# Designing a minibinder against a Lactobacillales response regulator

The target was a response regulator from Lactobacillales.

Target sequence: MINIFICEDNLIQRTKLETIIQNFLLMEDLEMQIVLSTANPNEILAHLQRHPQSKSIFFLDIDLNHTLNGIQLGAKIRDLCIYSKIIFITTHSELAPLTFKYKVEAMDYIIKDDPTELAVRVKEALIQAKKHYLSEHKEDNTHIRLRVGNQIRLFLLKEIMFIETAPASHKLILHLTNSFIEFYGKITDIEKLSPDFLRVHKSFVANQKNIIQIDTKNRCLTFKNGETCWASVRKLSQLNRTFAEK

Starting binder: GLSPEERYEKRRREVRKHVRDLFRDMVQDMREHGGSDEDIESFSRMMREHLKRRYPDFAKDIDEVMDAILQ

Predicted starting complex, target first:
């Protein structure tokens, strides 16, 4: 869920922007919501201090009739939420250079001259912000599909530590954060299911994102859940180069 | 199908083969890449502990198989 904030001191202009955004969200199902629409920049800052890690989009007027103007507010928002998406909507075309001076790194600077153009530019900004947030957070929701018995089951990629061969022919063991599951499969097929998977030994495929320790002497990899598996010398060398670059 | 005794013996053979193949391969890899007898001993202790936690019913079999490879 992506949170939308509006800061505009003029009630008519604020309501107009709310309506444009709300109508678009009803049509497009972007998983976004307006959480605060206010004339007071301090309400936005207070909300961010209570919720510092929210995915957020800010629509700010520059002329807020307040001790903080919209550019100063944008700079404070950027300091609190480095990855936030900031859009200025204003009548002041001449103030755009100040956004660079204050290093706000705004997505867009929209002039309020034409209501039809305003609606188009706001919709484009929402779509662009969604694309940016999708690229940053795709990993948290990635699933792997595996046949377990007669069912296709979905497993969160981030919950997978490693997969190993089982004693029984054509069986594998999937190691998850808090459990493990036996299933039929070929380990060579498993290594292809994600770019995060590395075949560390002919019997082991590791999720590289969940390795927390590499013990080169004992050929041992330790995962976030405390479990271990083993790797060949060649794969340990590859992992050490990759792990050092993180 | 198989009787309980036959299922147990099949599982025992599977575990023994699995342990043999895995441990032999790892020891060979260590020796080919400069692993000392001390390094192999340390690795063997770690792997024996792990395998016994995974296959507790076959702890004696695990010792027998790994001891034979270390000779």
């Amino acid at each position: 869920m992506i949170n939308i904030f509006i800061c505009e001191d003029n009630l008519i202009q604020r309501t107009k922007l709310e309506t444009i955004i709300q109508n678009f969200l009803l049509m497009e199902d972007l998983e976004m919501q307006i959480v605060l629409s206010t004339a007071n920049p301090n309400e936005i800052l207070a909300h961010l201090q209570r919720h510092p890690q929210s995915k957020s989009i800010f629509f700010l007027d520059i002329d807020l009739n307040h001790t903080l103007n919209g550019i100063q507010l944008g700079a404070k928002i950027r300091d609190l939420c480095i990855y936030s998406k900031i859009i200025f909507i204003t009548t002041h075309s001449e103030l755009a250079p100040l956004t660079f001076k204050y290093k706000v790194e705004a997505m867009d600077y929209i002039i309020k001259d034409d209501p039809t153009e305003l609606a188009v530019r706001v919709k484009e900004a929402l779509i662009q912000a969604k694309k940016h947030y999708l690229s940053e957070h795709k990993e948290d929701n990635t699933h792997i599909r595996l046949r377990v018995g007669n069912q296709i089951r979905l497993f969160l990629l981030k919950e997978i530590m490693f997969i190993e061969t089982a004693p029984a022919s054509h069986k594998l063991i999937l190691h998850l954060t808090n459990s493990f599951i036996e299933f039929y499969g070929k380990i060579t097929d498993i290594e292809k299911l994600s770019p995060d998977f590395l075949r560390v030994h002919k019997s082991f495929v590791a999720n590289q994102k969940n390795i927390i320790q590499i013990d080169t002497k004992n050929r041992c990899l330790t995962f976030k859940n405390g479990e271990t598996c083993w790797a060949s010398v060649r794969k340990l060398s590859q992992l050490n180069r990759t792990f050092a670059e993180k | 199908g198989l009787s309980p005794e036959e299922r147990y013996e099949k599982r025992r053979r599977e575990v023994r083969k699995h342990v043999r193949d895995l441990f032999r391969d790892m020891v060979q890899d260590m020796r080919e890449h400069g692993g000392s007898d001390e390094d192999i001993e340390s690795f063997s202790r770690m792997m024996r502990e792990h395998l016994k936690r995974r296959y507790p019913d076959f702890a004696k079999d695990i010792d027998e198989v790994m001891d034979a490879i270390l000779q």

Every structure here, and every gain, loss or tie in binding, is a computational estimate rather than a measurement.

## The binder's two helices

The first design combined E14D, M30I, M46Y and Y55W. In the starting binder, E14 lay against target P167 and A168, M30 against R219, M46 against N218 and C220, and Y55 against P167. With these substitutions, the predicted verdict for binding was essentially no change, so the start remained the baseline. The new side chains kept their partners, except that D14 missed A168. Elsewhere, gains such as a hydrogen bond from binder H50 to target T228 may have offset losses such as the salt bridge from binder D29 to target R219.

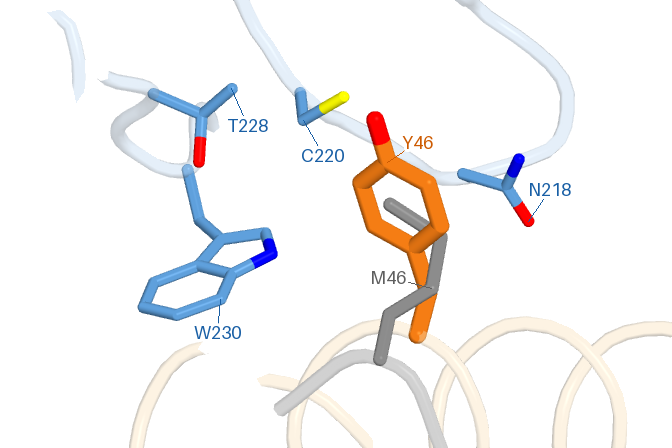
M46Y with target N218, C220, T228 and W230, showing the old side chain in gray, the new one in orange and target residues in blue. In every panel, a dashed line is a polar contact in that particular model; the description keeps to bonds found in a majority of the models.

Next came R11E, L22A, F43V and Y55V. Binder R11 only grazed the target, while L22 rested on target F204, F43 on W230 and Y55 on P167. When these were introduced, the modelled complex was far weaker. The binder could not be placed reliably. Shrinking three hydrophobic side chains at once probably removed too much packing, though none could be blamed individually.

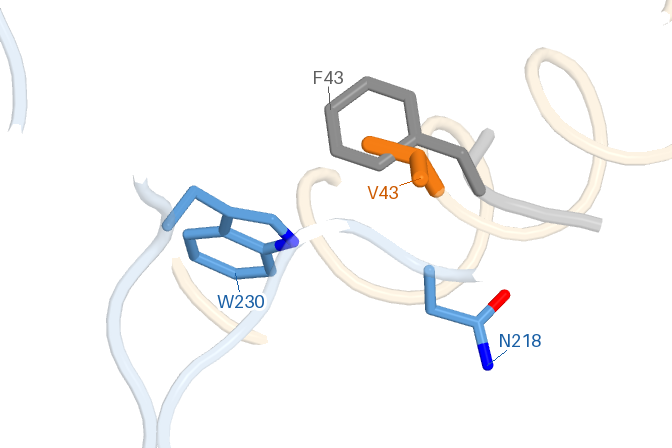
F43V with target N218 and W230.

The following design carried M26F, H33D, F43M and M46L. Binder M26 had touched target H201, R219 and W230, while H33 met V233, F43 met W230, and M46 met N218 and C220. The predicted affinity exceeded that of the baseline, and all four substitutions were carried forward.

F26 spread across target H201, F204, W230 and A231, a ring-rich surface suited to a hydrophobic side chain. D33 formed a salt bridge with target R219 as binder D29 lost its own. M43 stayed on W230 and added packing and a backbone hydrogen bond to N218, which L46 also touched. Better packing and the relocated charge pair were both plausible contributors, but the credit belonged to the set.

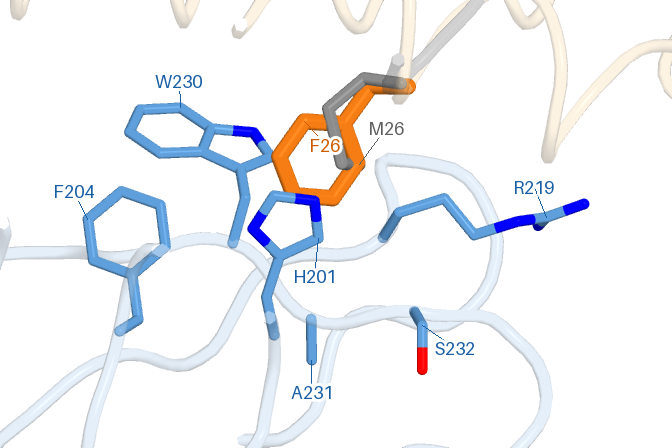
M26F with target H201, F204, R219, W230, A231 and S232.

E14M, M43Y, L46S and M47Y were then tried together. Binder E14 sat by target P167 and A168, and on helix 2, M43, L46 and M47 together covered target N218 and W230. This variant's computed binding was much weaker than the baseline's. No trustworthy arrangement emerged. Two bulky tyrosines may have crowded W230 while serine gave up packing, but there were no contacts to confirm this.

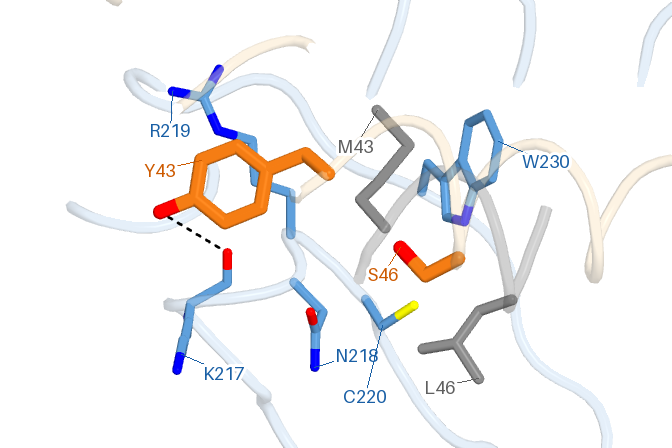
M43Y and L46S with target K217, N218, R219, C220 and W230.

## Helix 1 and nearby positions

R11L changed a binder arginine that only brushed target P167, A168 and E182. The variant was predicted to engage the target about as strongly as the baseline did, and was not kept. L11 made no consistent contact, suggesting that this position lay too far out for a hydrophobic side chain to help.

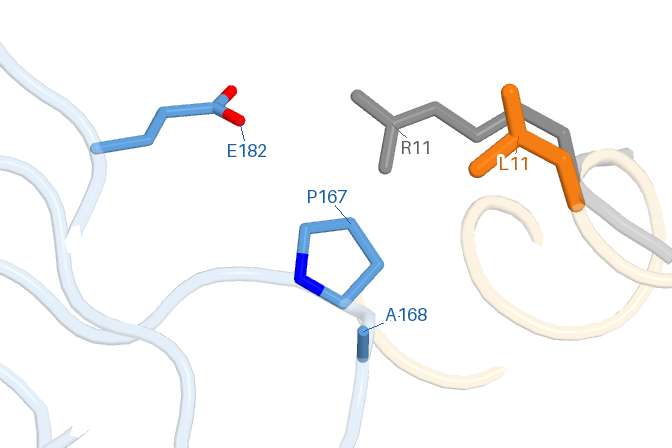
R11L with target P167, A168 and E182.

F26I replaced the binder ring lying on target H201, F204, W230 and A231. The computed verdict for binding was little change, and F26 stayed. Isoleucine held on to H201 and W230 but lost the other partners. Hydrophobic contact with those two rings apparently sufficed, so aromaticity alone was an unlikely explanation for the earlier gain.

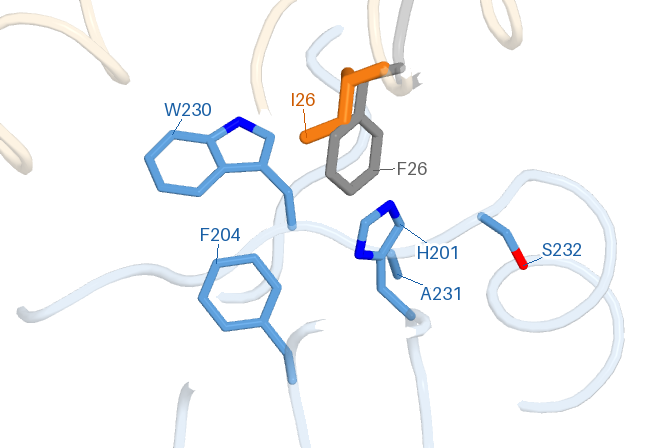
F26I with target H201, F204, W230, A231 and S232.

Another design brought together E14V, V15R, M30L and S42I. Binder E14 and V15 both met target P167, M30 leaned on R219, and S42 hydrogen-bonded to N218. With these in place, the predicted complex was far weaker. Its binding geometry was left uncertain. Arginine may have fitted poorly where a small valine met the proline, and isoleucine cannot reproduce serine's side-chain hydrogen bond, but neither effect was isolated.

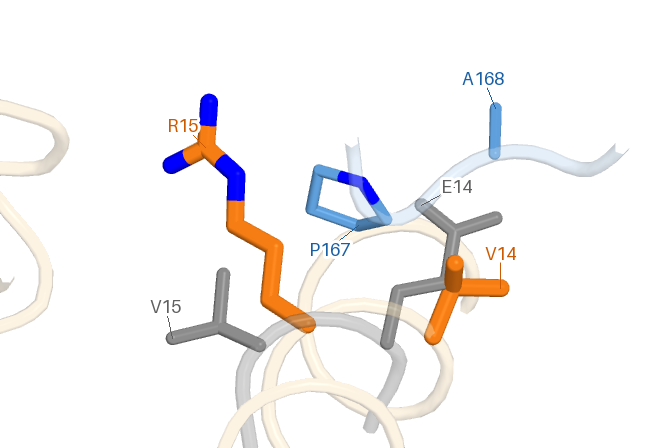
E14V and V15R with target P167 and A168.

V15A, L22V, M47L and R54N altered binder residues resting on target P167, F204, W230 and I173, respectively. The expected affinity trailed the baseline's by a wide margin. A15 hardly reached P167, and V22 left F204 and only skimmed S203. L47 stayed on W230, while N54 traded I173 for a hydrogen bond to target E164. Binder H18 and H50 also gained hydrogen bonds, but these apparently could not make up for the lost packing and for binder D29 letting go of target V233.

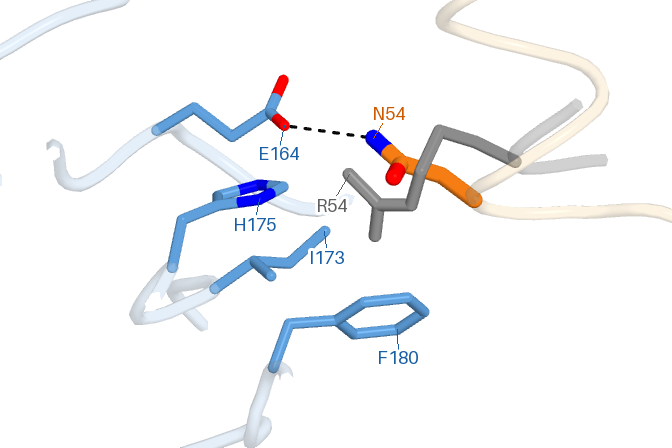
R54N with target E164, I173, H175 and F180.

E14D was then tested alone, shortening the binder side chain beside target P167 and A168. Its modelled binding was on par with the baseline's, so E14 stayed. As before, aspartate kept P167 and lost A168, while binder H50 gained a hydrogen bond to target E164. The A168 contact seemed to matter little.

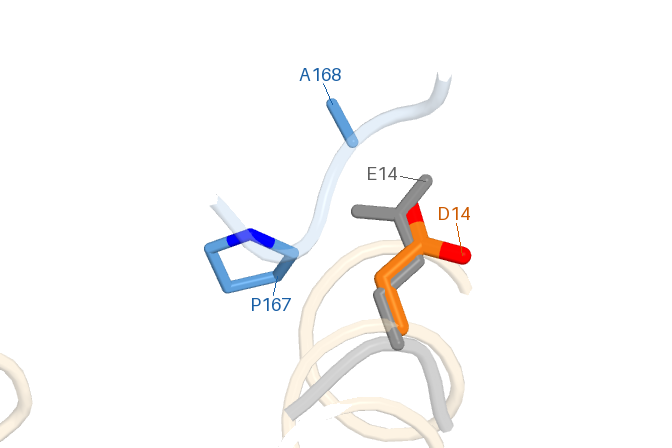
E14D with target P167 and A168.

## The connecting loop and surrounding contacts

G35Q added a side chain in the loop between the binder's helices, where glycine had made no lasting contact with the target. This variant was predicted to engage the target more strongly than the baseline did, and it became the new baseline.

Q35 hydrogen-bonded to the backbone of target K217 and to R219. Glutamine's amide can both donate and accept hydrogen bonds, so it probably gave the loop an anchor that glycine could not. Other contacts shifted too: binder F26 exchanged target F204 for R219, binder H50 bonded to target E164, and binder D29 lost its hydrogen bond to target V233.

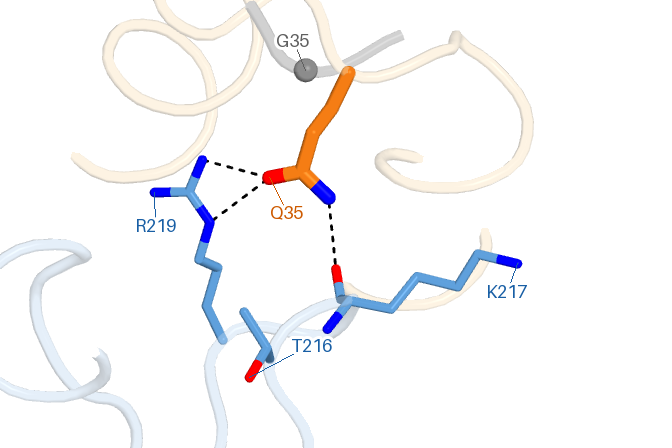
G35Q with target T216, K217 and R219.

H50K replaced the binder histidine that hydrogen-bonded to target E164 and lay against W230. With lysine introduced, the predicted verdict was no real change, and H50 was retained. K50 formed a salt bridge with E164, bonded to the backbone of target T228 and still touched W230. The cost of stripping water from charged groups may have cancelled the benefit.

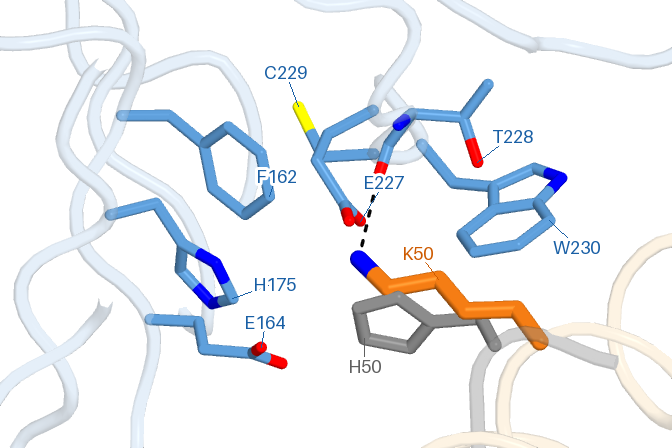
H50K with target E164, T228 and W230 among the surrounding residues.

D25E lengthened the binder acid that hydrogen-bonded to target H201. The computed complex was effectively no different, so D25 stayed. E25 preserved that bond and added a salt bridge to target K202. Pairing two long, flexible side chains often yields little, which could explain the tie.

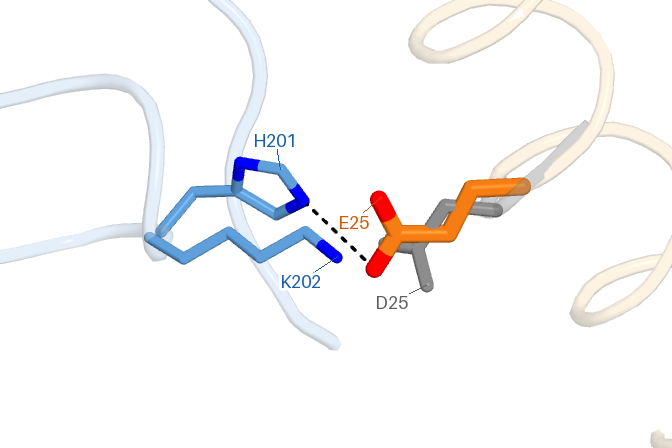
D25E with target H201 and K202.

L22V, M30Q, D39Q and Y55I came as a group. Binder L22 sat on target F204, M30 on R219 and Y55 on P167, while D39 was only marginally in touch with K217 and N218. The predicted affinity fell far short of the baseline's. No dependable placement was found. Lost hydrophobic contact was a reasonable guess, since L22V had come away from F204 in an earlier combination, but the four effects could not be separated.

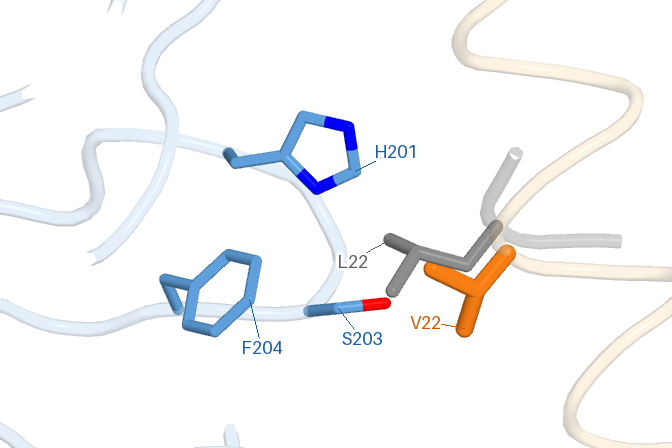
L22V with target H201, S203 and F204.

## Helix 2

R54M removed a binder arginine that, in the current baseline, formed a salt bridge with target E164, hydrogen-bonded to H175 and lay against I173 and F180. This variant's predicted binding was stronger than the baseline's, and the substitution was carried forward.

M54 gave up the polar bonds and nestled against target I173, H175 and F180. This largely hydrophobic patch on the target's strands probably suited a long, uncharged side chain that could cover it without burying a charge. That reading also fitted the short, polar N54, which had lost I173, although it was never tested alone.

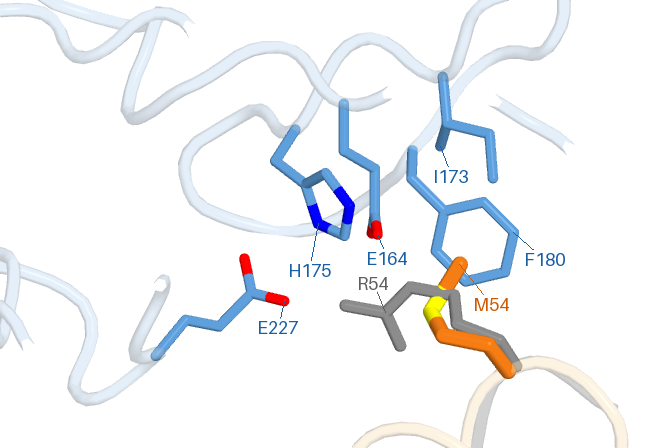
R54M with target E164, I173, H175 and F180.

L46K put a charge on the binder position touching target N218. The variant was expected to engage the target about as strongly as the baseline did, so L46 stayed. K46 still lay against N218, presumably using its hydrocarbon stem much as leucine had.

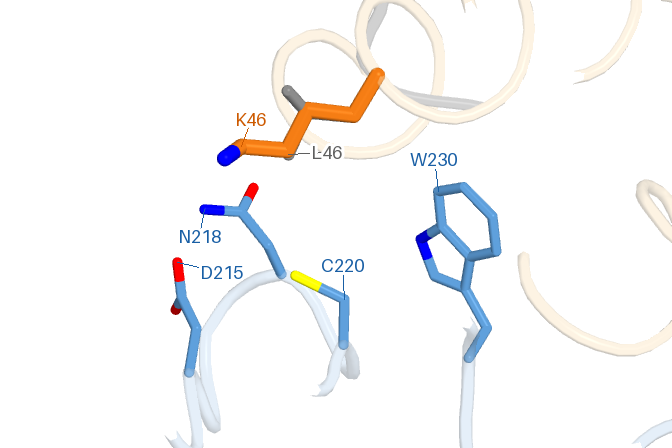
L46K with target D215, N218, C220 and W230.

## The whole interface

The best design overall carried M26F, H33D, G35Q, F43M, M46L and R54M. It was predicted to bind far better than the start, with a confidently modelled interface.

Final binder: GLSPEERYEKRRREVRKHVRDLFRDFVQDMREDGQSDEDIESMSRLMREHLKRMYPDFAKDIDEVMDAILQ

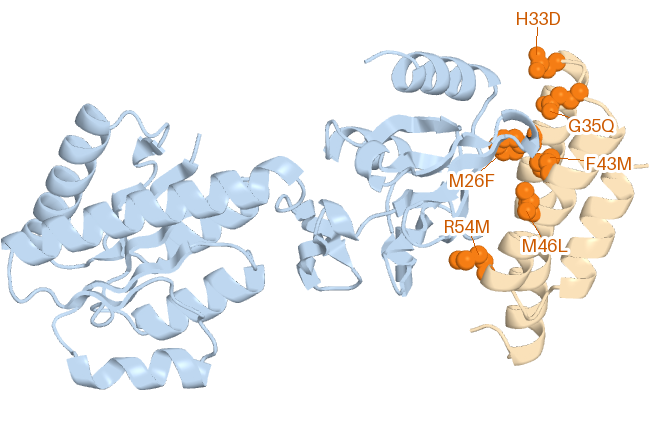
The final complex, with the target in pale blue, the binder in pale orange and side chains that differ from the start as orange spheres.

The predictions favored hydrophobic coverage of the target's rings: F or I at binder position 26 against target H201 and W230, methionines at 43 and 47 on W230, and methionine at 54 on I173, H175 and F180. They also favored keeping binder L22 on target F204, and V15 and an aromatic residue at 55 on target P167, although that evidence came from combined substitutions.

Around target K217, N218 and R219, the favored arrangement was polar, with glutamine at binder position 35, aspartate at 33 and serine at 42. Only the glutamine's benefit was shown on its own. Binder positions 11, 14, 25, 46 and 50 each tolerated a single substitution without predicted gain, even when it added a salt bridge.

The main things to avoid, by these predictions, were shrinking several packing residues together and combinations that put bulky tyrosines beside target W230 or an arginine at binder position 15.